The target was a nucleotidyltransferase domain-containing protein from an archaeon, possibly a single domain of a longer chain. Its binding site spanned helices, strands and loops, with nonpolar and aromatic side chains lying near several acidic ones. The binder was a 116-residue nanobody. All structures and outcomes here were computed, so each effect on binding is a prediction and not a measurement.

Target sequence: MSEKIKEVILDTARKYNVEVEKIILFGSRAKGDHKKGSDWDIMVVTKNEIRNEDEDKFWMEIDKKLVELGIIPELIVVPKEIFEKHKRPAYVFYYAEKEGTVLYQD

Starting nanobody: QVQLQESGGGLVQPGGSLRLSCAASGDISNIFLTGWYRQSPGKQRELVATIFRNGGKIHVYSVKGRFTISRENAKNAWYLQMNSLKPEDTGVYYCHALDRKNGESWGQGTQVTVSS

Modelled complex:
Amino acid sequence: MSEKIKEVILDTARKYNVEVEKIILFGSRAKGDHKKGSDWDIMVVTKNEIRNEDEDKFWMEIDKKLVELGIIPELIVVPKEIFEKHKRPAYVFYYAEKEGTVLYQD
Amino acid sequence: QVQLQESGGGLVQPGGSLRLSCAASGDISNIFLTGWYRQSPGKQRELVATIFRNGGKIHVYSVKGRFTISRENAKNAWYLQMNSLKPEDTGVYYCHALDRKNGESWGQGTQVTVSS
């Protein structure tokens, strides 16, 4: 499943000319202690900021394709600048990196 | 430039429910994410839940299935519905927003006490 998630995101990124820095799977699915029907928490760190309209199209296509794979995604798209600036204890970005599994790193 | 105001805290028995509200004012057009944090005395402020501009939601393990973050764009507000409350949920709850241009904003905090 993780390989399929990575492929969907990277294929969609190529389609929308989005440069992906990192893909992180986190939450219960990354720890292997998830309950049945648990969401898939997925963070896509992009190299650059994306206009809101383009980000929404990118997000929507990934979300749709992941649902077609039979998962319930909680998909987050965040530019690297915001991710790194706010990667501190008590922020979601810190916990995603600390507890997550890196599916892709450019 | 972003001002945040919490409401809805209080005293509740174990197993009870509360709904926290946060209202945002000022220049809110660039808010990237909003959320709730909590802090017990002598401990660090910890994330409870976050909702992103495009709708992605994160809840920490200790509250997943019991708490739900939601956002009402028409009112520039977000909420934390807290069900099945436990004594360990006691703390000061802060609403939080991250704005792409103006940085972080925090509310003043609202006390939630879960006790018999």

Residues are numbered sequentially along each chain, without an antibody numbering scheme. In the starting model, the nanobody's CDR1 lay against the target's Val78, Pro79, Ile82 and Phe93. CDR2 stretched from the target's Glu55 and Asp56 to its Ile76 and Val92, while CDR3 reached its His86, Arg88 and Tyr91. Each new design was made from, and compared with, the working design, meaning the best one up to that point.

## Design 1: positions 33 and 52

Leu33Phe + Phe52Pro produced a large predicted loss. In CDR1, Phe33 kept the leucine's contact with the target's Phe93 and added Ile76. In CDR2, however, Phe52 had covered the target's Ile76, Val92 and Phe93, whereas proline only grazed Leu75 and Ile76. The binder's Arg53 also lost its bonds to the target's Asn52 and Glu55. Removing the ring and constraining the backbone may have unsettled CDR2, though neither change was tested alone.

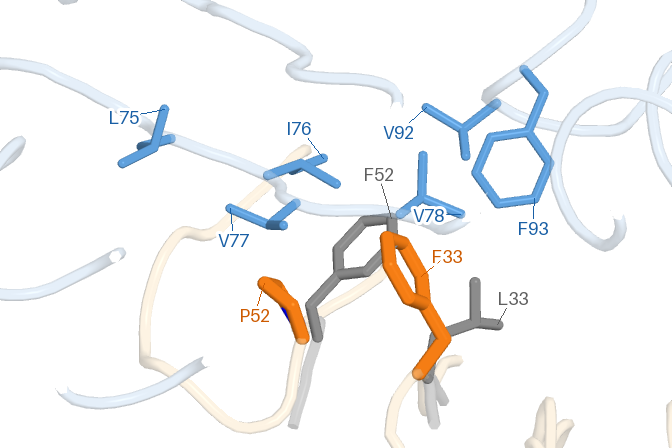
Leu33Phe + Phe52Pro near the target's Ile76, Val92 and Phe93, with old side chains in gray, new ones in orange and target residues in blue. Throughout, dashed lines are the polar contacts of just the one model drawn; only those that persist from model to model count as bonds in the text.

## Design 2: position 33

With Leu33His, predicted affinity decreased. Leucine had rested against the target's Phe93, but histidine made only a glancing contact with Val92. The neighboring binder residue, Phe32, came away from the target's Val78 and Pro79, and the framework's Tyr61 stopped packing against the target's Ser28. The imidazole ring may have fitted poorly enough to shift CDR1.

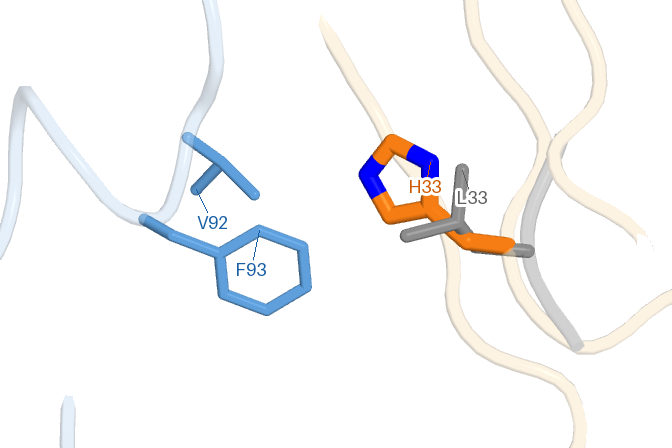
Leu33His beside the target's Val92 and Phe93.

## Design 3: position 53

Arg53Asn sharply decreased predicted affinity. This CDR2 arginine had formed salt bridges with the target's Glu55 and Asp56, and had both packed against and hydrogen-bonded to its Asn52. The variant could not be placed on the target reliably. Asparagine is shorter and uncharged, so it probably could not replace arginine's hold on the acidic patch.

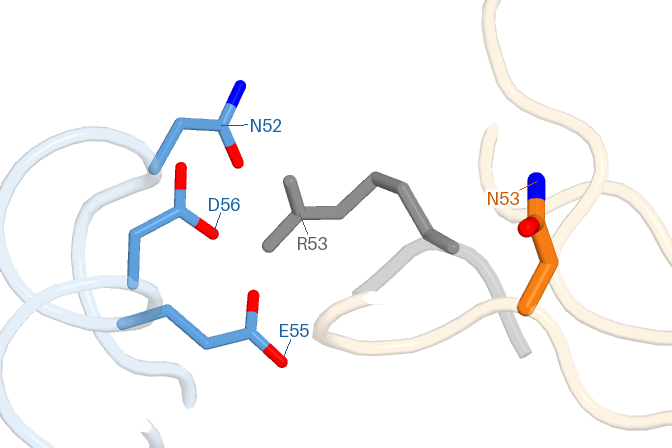
Arg53Asn with the target's Asn52, Glu55 and Asp56.

## Design 4: position 33

Leu33Lys gave a predicted loss. Lysine still lay against the target's Phe93, and the binder's Arg100 gained a salt bridge to the target's Glu49, although Tyr61 of the binder again lost its packing with Ser28. These contacts did not clearly explain the result. One possibility was the cost of placing a charge beside a nonpolar surface.

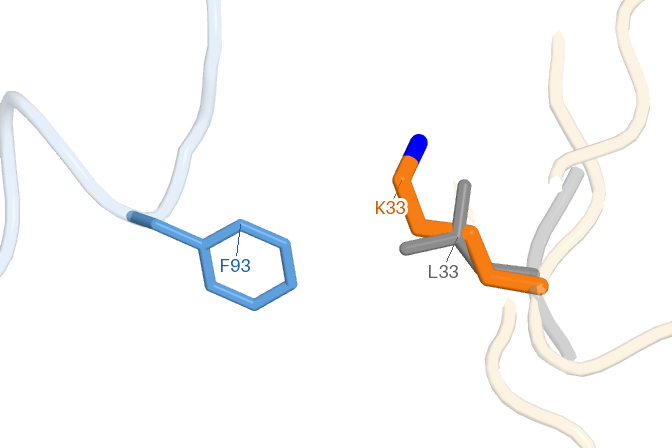
Leu33Lys next to the target's Phe93.

## Design 5: position 98

A large predicted loss followed Leu98Lys. Leucine, in CDR3, had packed against the target's His86, and with lysine there the modeling found no dependable binding arrangement. The position lay near the target's Ile82 and Phe93, where a charged amine would probably lose water without finding a compensating partner.

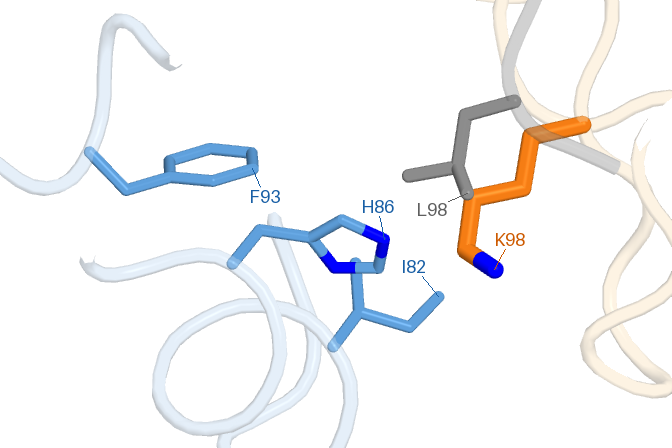
Leu98Lys among the target's Ile82, His86 and Phe93.

## Design 6: position 53

Predicted affinity fell steeply with Arg53Ser. As with asparagine, no trustworthy complex emerged to show what replaced the arginine's bonds to the target's Asn52, Glu55 and Asp56. The failure of both small polar side chains suggested that hydrogen-bonding ability was insufficient here, and that reach, positive charge or both were needed.

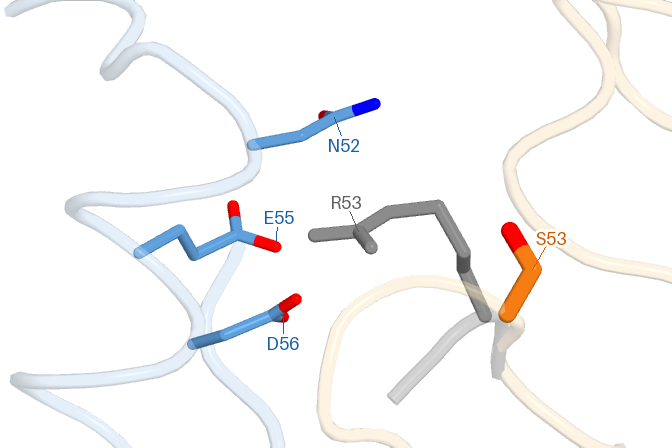
Arg53Ser, laid onto the earlier design's pose, with the target's Asn52, Glu55 and Asp56.

## Design 7: position 98

Leu98His decreased predicted affinity, though less severely than lysine had. Histidine preserved the packing against the target's His86 and added a hydrogen bond to it. Elsewhere, the binder's Ile58 and Tyr61 lost packing with the target's Asp41 and Ser28, respectively. Both substitutions at 98 were consistent with a preference for a nonpolar side chain, which the new hydrogen bond did not outweigh.

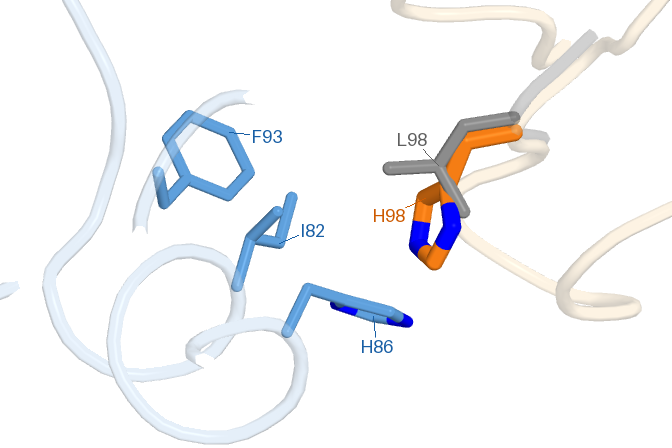
Leu98His near the target's Ile82, His86 and Phe93.

## Design 8: position 54

Asn54His left predicted affinity essentially unchanged. The CDR2 asparagine had hydrogen-bonded to the target's Glu55 and Trp59 and packed against the latter. Histidine kept the Trp59 interactions, traded the Glu55 bond for one to the backbone of Val77, and added packing with Ile76 and Val77. The exchange appeared to be an even one, and the starting nanobody remained the working design.

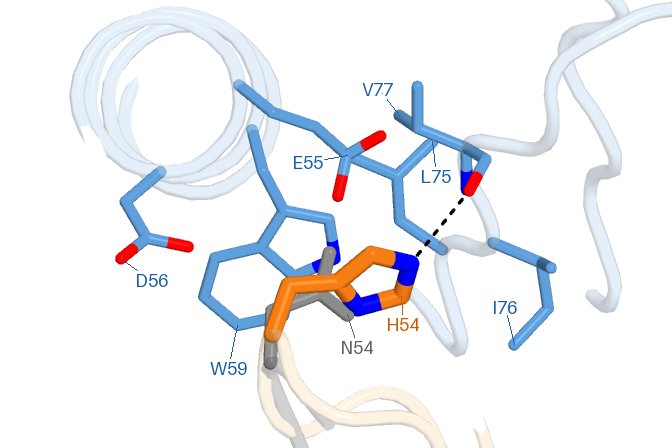
Asn54His with the target's Glu55, Trp59, Ile76 and Val77.

## Design 9: positions 57 and 100

Lys57Thr + Arg100Leu resulted in a predicted loss. In CDR2, the backbone of Lys57 had hydrogen-bonded to the target's Glu74, whereas threonine only brushed Glu74 and Asp41. In CDR3, Leu100 retained the arginine's packing against the target's Ile82 but could not reproduce its hydrogen bond to Asn52 or salt bridge to Glu55. The binder's Arg53 also lost its bridge to the target's Asp56. Weaker pairing with the acidic patch was a plausible cause, but either change could have contributed.

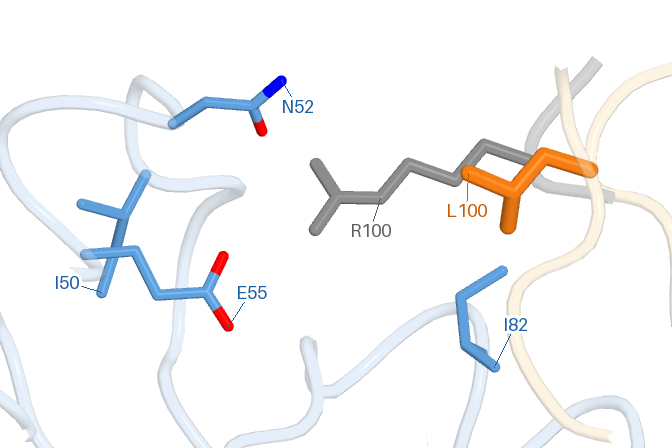
Arg100Leu near the target's Asn52, Glu55 and Ile82.

## Design 10: position 56

Gly56Ser brought a predicted gain. Glycine, in CDR2, had made little contact with the target's Trp59, Glu74 and Leu75. Serine packed against Glu74 and hydrogen-bonded to the backbone of Leu75. The binder's Asn54 turned to that same backbone, giving up its bonds to the target's Glu55 and Trp59, and the framework's Leu47 replaced Tyr37 in bonding to the backbone of the target's Ala90.

A small hydroxyl-bearing side chain seemed well suited to the edge of this target strand, and replacing glycine may also have steadied the loop. This became the working design.

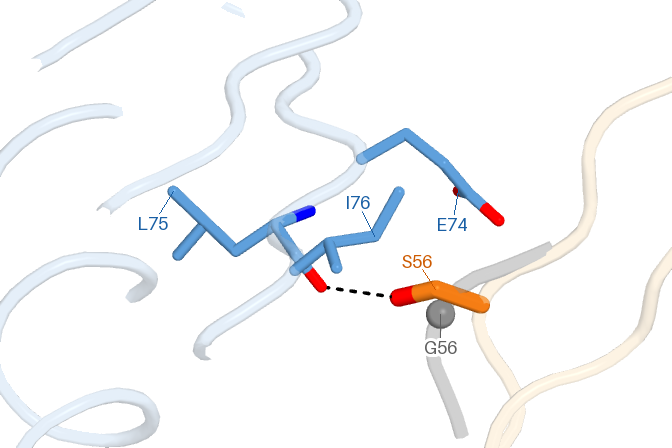
Gly56Ser alongside the target's Glu74, Leu75 and Ile76.

## Design 11: position 32

Phe32Leu made no appreciable difference to predicted affinity. In the working design, this CDR1 phenylalanine had packed against the target's Val78 and Pro79, while leucine settled against Ile82 instead. The nonpolar patch apparently accepted either an aromatic or an aliphatic partner. Phe32 was retained.

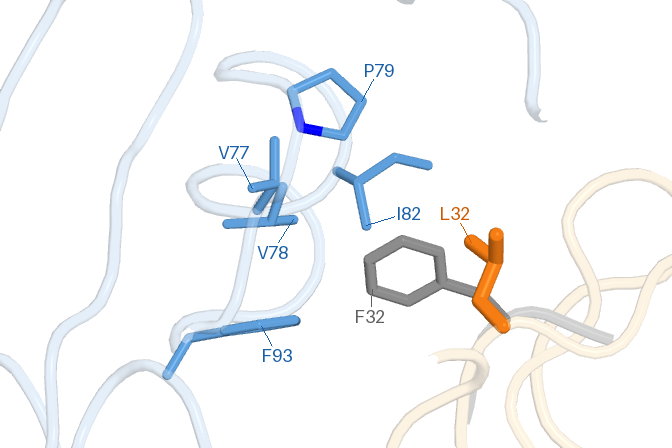
Phe32Leu near the target's Val78, Pro79 and Ile82.

## Design 12: positions 56 and 100

Predicted affinity decreased with Ser56Gly + Arg100Leu. Restoring glycine removed the packing against the target's Glu74 and the hydrogen bond to the Leu75 backbone. Leu100 packed against the target's Ile82, in place of arginine's salt bridges to Glu49 and Glu55 and hydrogen bond to Asn52. The binder's Arg53 again lost its bridge to Asp56. Since undoing the serine could explain the loss by itself, the cost of Leu100 remained uncertain.

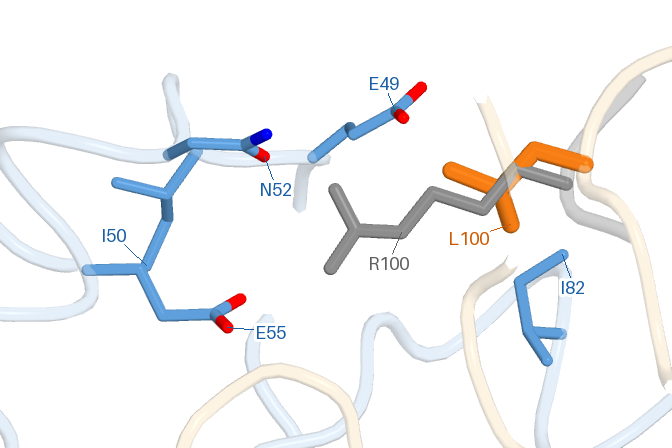
Arg100Leu with the target's Glu49, Asn52, Glu55 and Ile82.

## Design 13: position 54

Asn54His, now alongside Ser56, was neutral for predicted affinity. Histidine stayed against the target's Trp59 and exchanged the asparagine's bond to the Leu75 backbone for packing with Glu55 and a hydrogen bond to the target's Asp56. With several polar partners within reach, either side chain could evidently find one. The change was not kept.

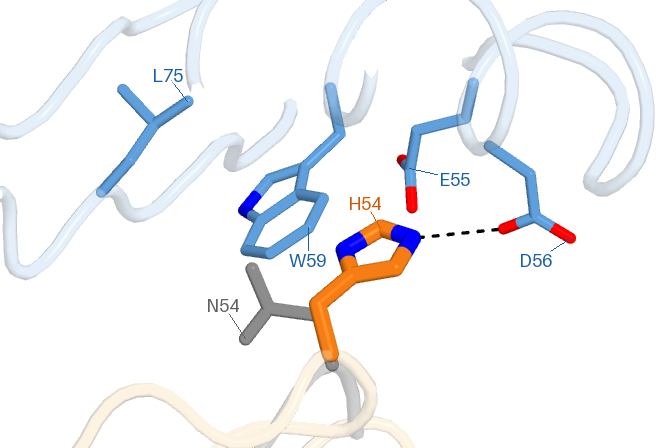
Asn54His among the target's Glu55, Asp56, Trp59 and Leu75.

## Design 14: positions 33 and 58

Leu33Asn + Ile58Val increased predicted affinity. Asn33 gave up the leucine's contact with the target's Phe93 and only skimmed Val92, but the binder's Phe32 now packed against Phe93. In CDR2, Val58 kept the isoleucine's contacts with the target's Phe26 and Tyr95 while exchanging Ile76 for Val92. In the framework, the backbone of Tyr61 gained a hydrogen bond to the target's Tyr95, and Lys64 regained a salt bridge to its Asp41.

The more compact side chains may have let the surfaces settle together, although neither change could be credited separately. Position 33 clearly did not have to be hydrophobic in this context. Both changes joined Ser56 in the working design.

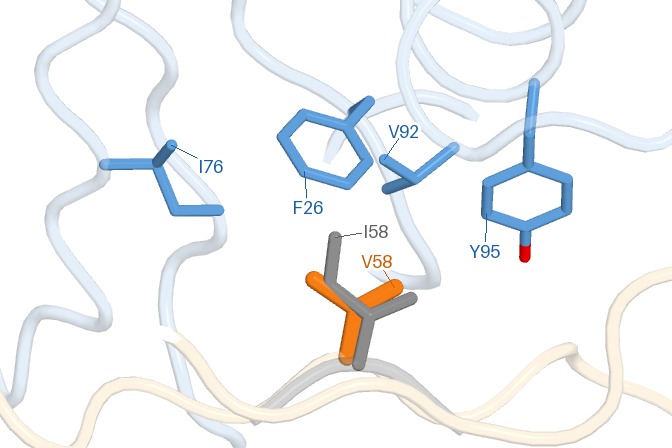
Ile58Val with the target's Phe26, Ile76, Val92 and Tyr95.

## Design 15: positions 56 and 100

Ser56Lys + Arg100Tyr led to a large predicted loss. Serine had bonded to the backbone of the target's Leu75, and arginine had bridged to its Glu49 and Glu55. The variant had no reliable modeled placement. Lysine may have been too long for the strand edge, and tyrosine could not supply salt bridges, but the two effects were not separated.

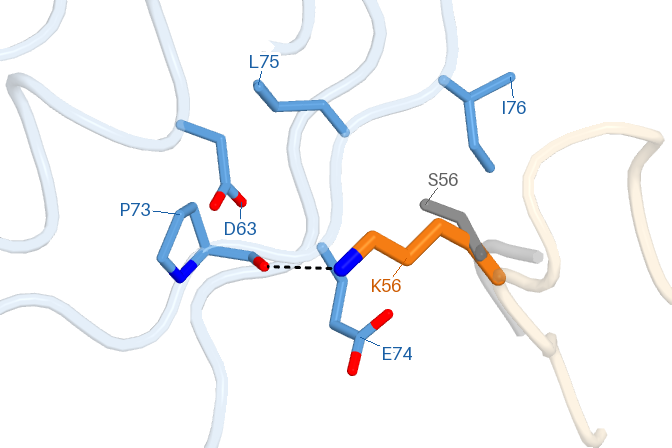
Ser56Lys near the target's Asp63, Glu74 and Leu75.

## Design 16: positions 32 and 53

With Phe32Trp + Arg53Tyr, predicted affinity dropped sharply. Tryptophan kept contact with the target's Val78 and Phe93 but lost Pro79 and Ile82. Tyr53 hydrogen-bonded to the target's Glu55 and packed against Glu55 and Trp59, yet the arginine's salt bridges and Asn52 contacts were gone. Losing that charge fitted the earlier results at position 53, though the bulkier tryptophan may have shared the blame.

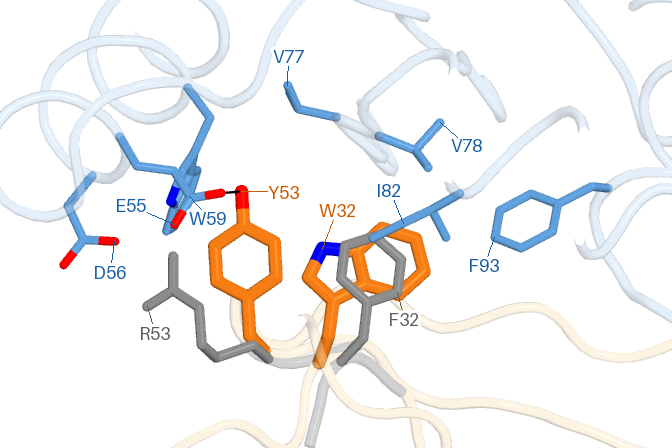
Phe32Trp + Arg53Tyr with the target's Glu55, Asp56, Trp59, Val78 and Phe93.

## Design 17: position 54

Asn54His, tried in the updated working design, again left predicted affinity about level. Histidine packed against the target's Glu55 and Trp59 and bonded to Asp56 instead of the Leu75 backbone. The binder's Arg53 and Tyr61 lost hydrogen bonds to the target's Asn52 and Tyr95, respectively. Gains and losses seemed to cancel, and asparagine stayed.

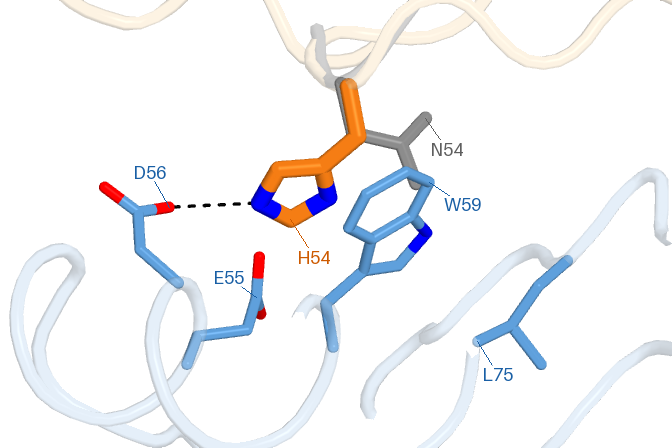
Asn54His beside the target's Glu55, Asp56, Trp59 and Leu75.

## Design 18: positions 32 and 52

Phe32Ser + Phe52Tyr caused a large predicted loss. Between them, the two phenylalanines had covered the target's Ile76, Val78, Pro79, Ile82, Val92 and Phe93, and the variant yielded no convincing complex. Serine offered little nonpolar surface, while tyrosine may have pushed a hydroxyl into a hydrophobic space. Either could have been responsible.

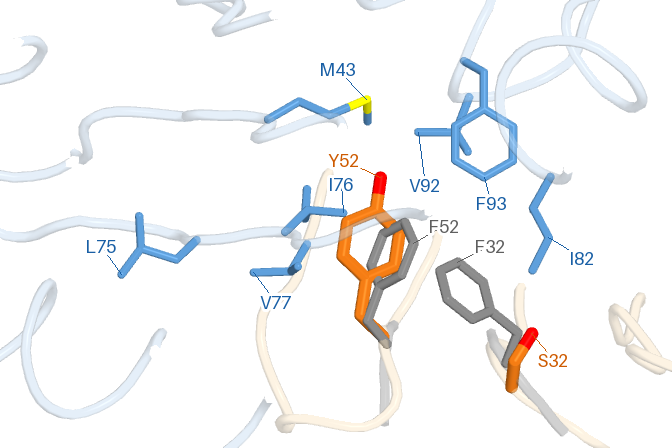
Phe32Ser + Phe52Tyr, laid onto the earlier design's pose, near the target's Ile76, Ile82, Val92 and Phe93.

## What the predictions favored

The best design overall was design 14, carrying Leu33Asn + Gly56Ser + Ile58Val. It showed a predicted gain over the starting nanobody, and its interface was modeled with moderate confidence.

Final nanobody: QVQLQESGGGLVQPGGSLRLSCAASGDISNIFNTGWYRQSPGKQRELVATIFRNGSKVHVYSVKGRFTISRENAKNAWYLQMNSLKPEDTGVYYCHALDRKNGESWGQGTQVTVSS

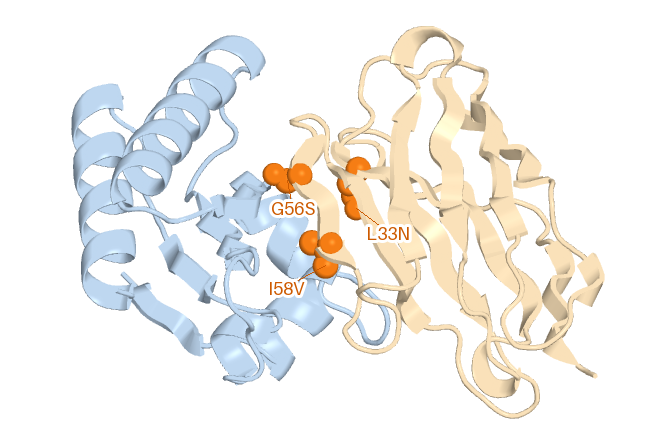
The final complex, with the target in pale blue, the binder in pale orange and the side chains that differ from the start as orange spheres.

The predictions favored a binder with long, positively charged side chains facing the target's acidic patch. The clearest case was Arg53, paired with the target's Glu55 and Asp56. Arg100, paired with its Glu49 and Glu55, also appeared worth keeping, although it was only replaced alongside other changes.

Against the target's nonpolar surface, the models favored phenylalanine or leucine at binder position 32, phenylalanine at 52 and leucine at 98, with the evidence at 52 coming only from paired changes. At the edge of the target's Glu74–Leu75 strand, they preferred serine to glycine at binder position 56, for its likely role as a compact hydrogen-bonding partner. Position 54 accepted asparagine or histidine against the target's Trp59, and Asn33 with Val58 was favored as a pair.

The predictions argued against small neutral residues at binder position 53 and against lysine or histidine at 33 and 98. More tentatively, they also discouraged proline or tyrosine at 52, serine at 32, lysine at 56 and loss of the charge at 100.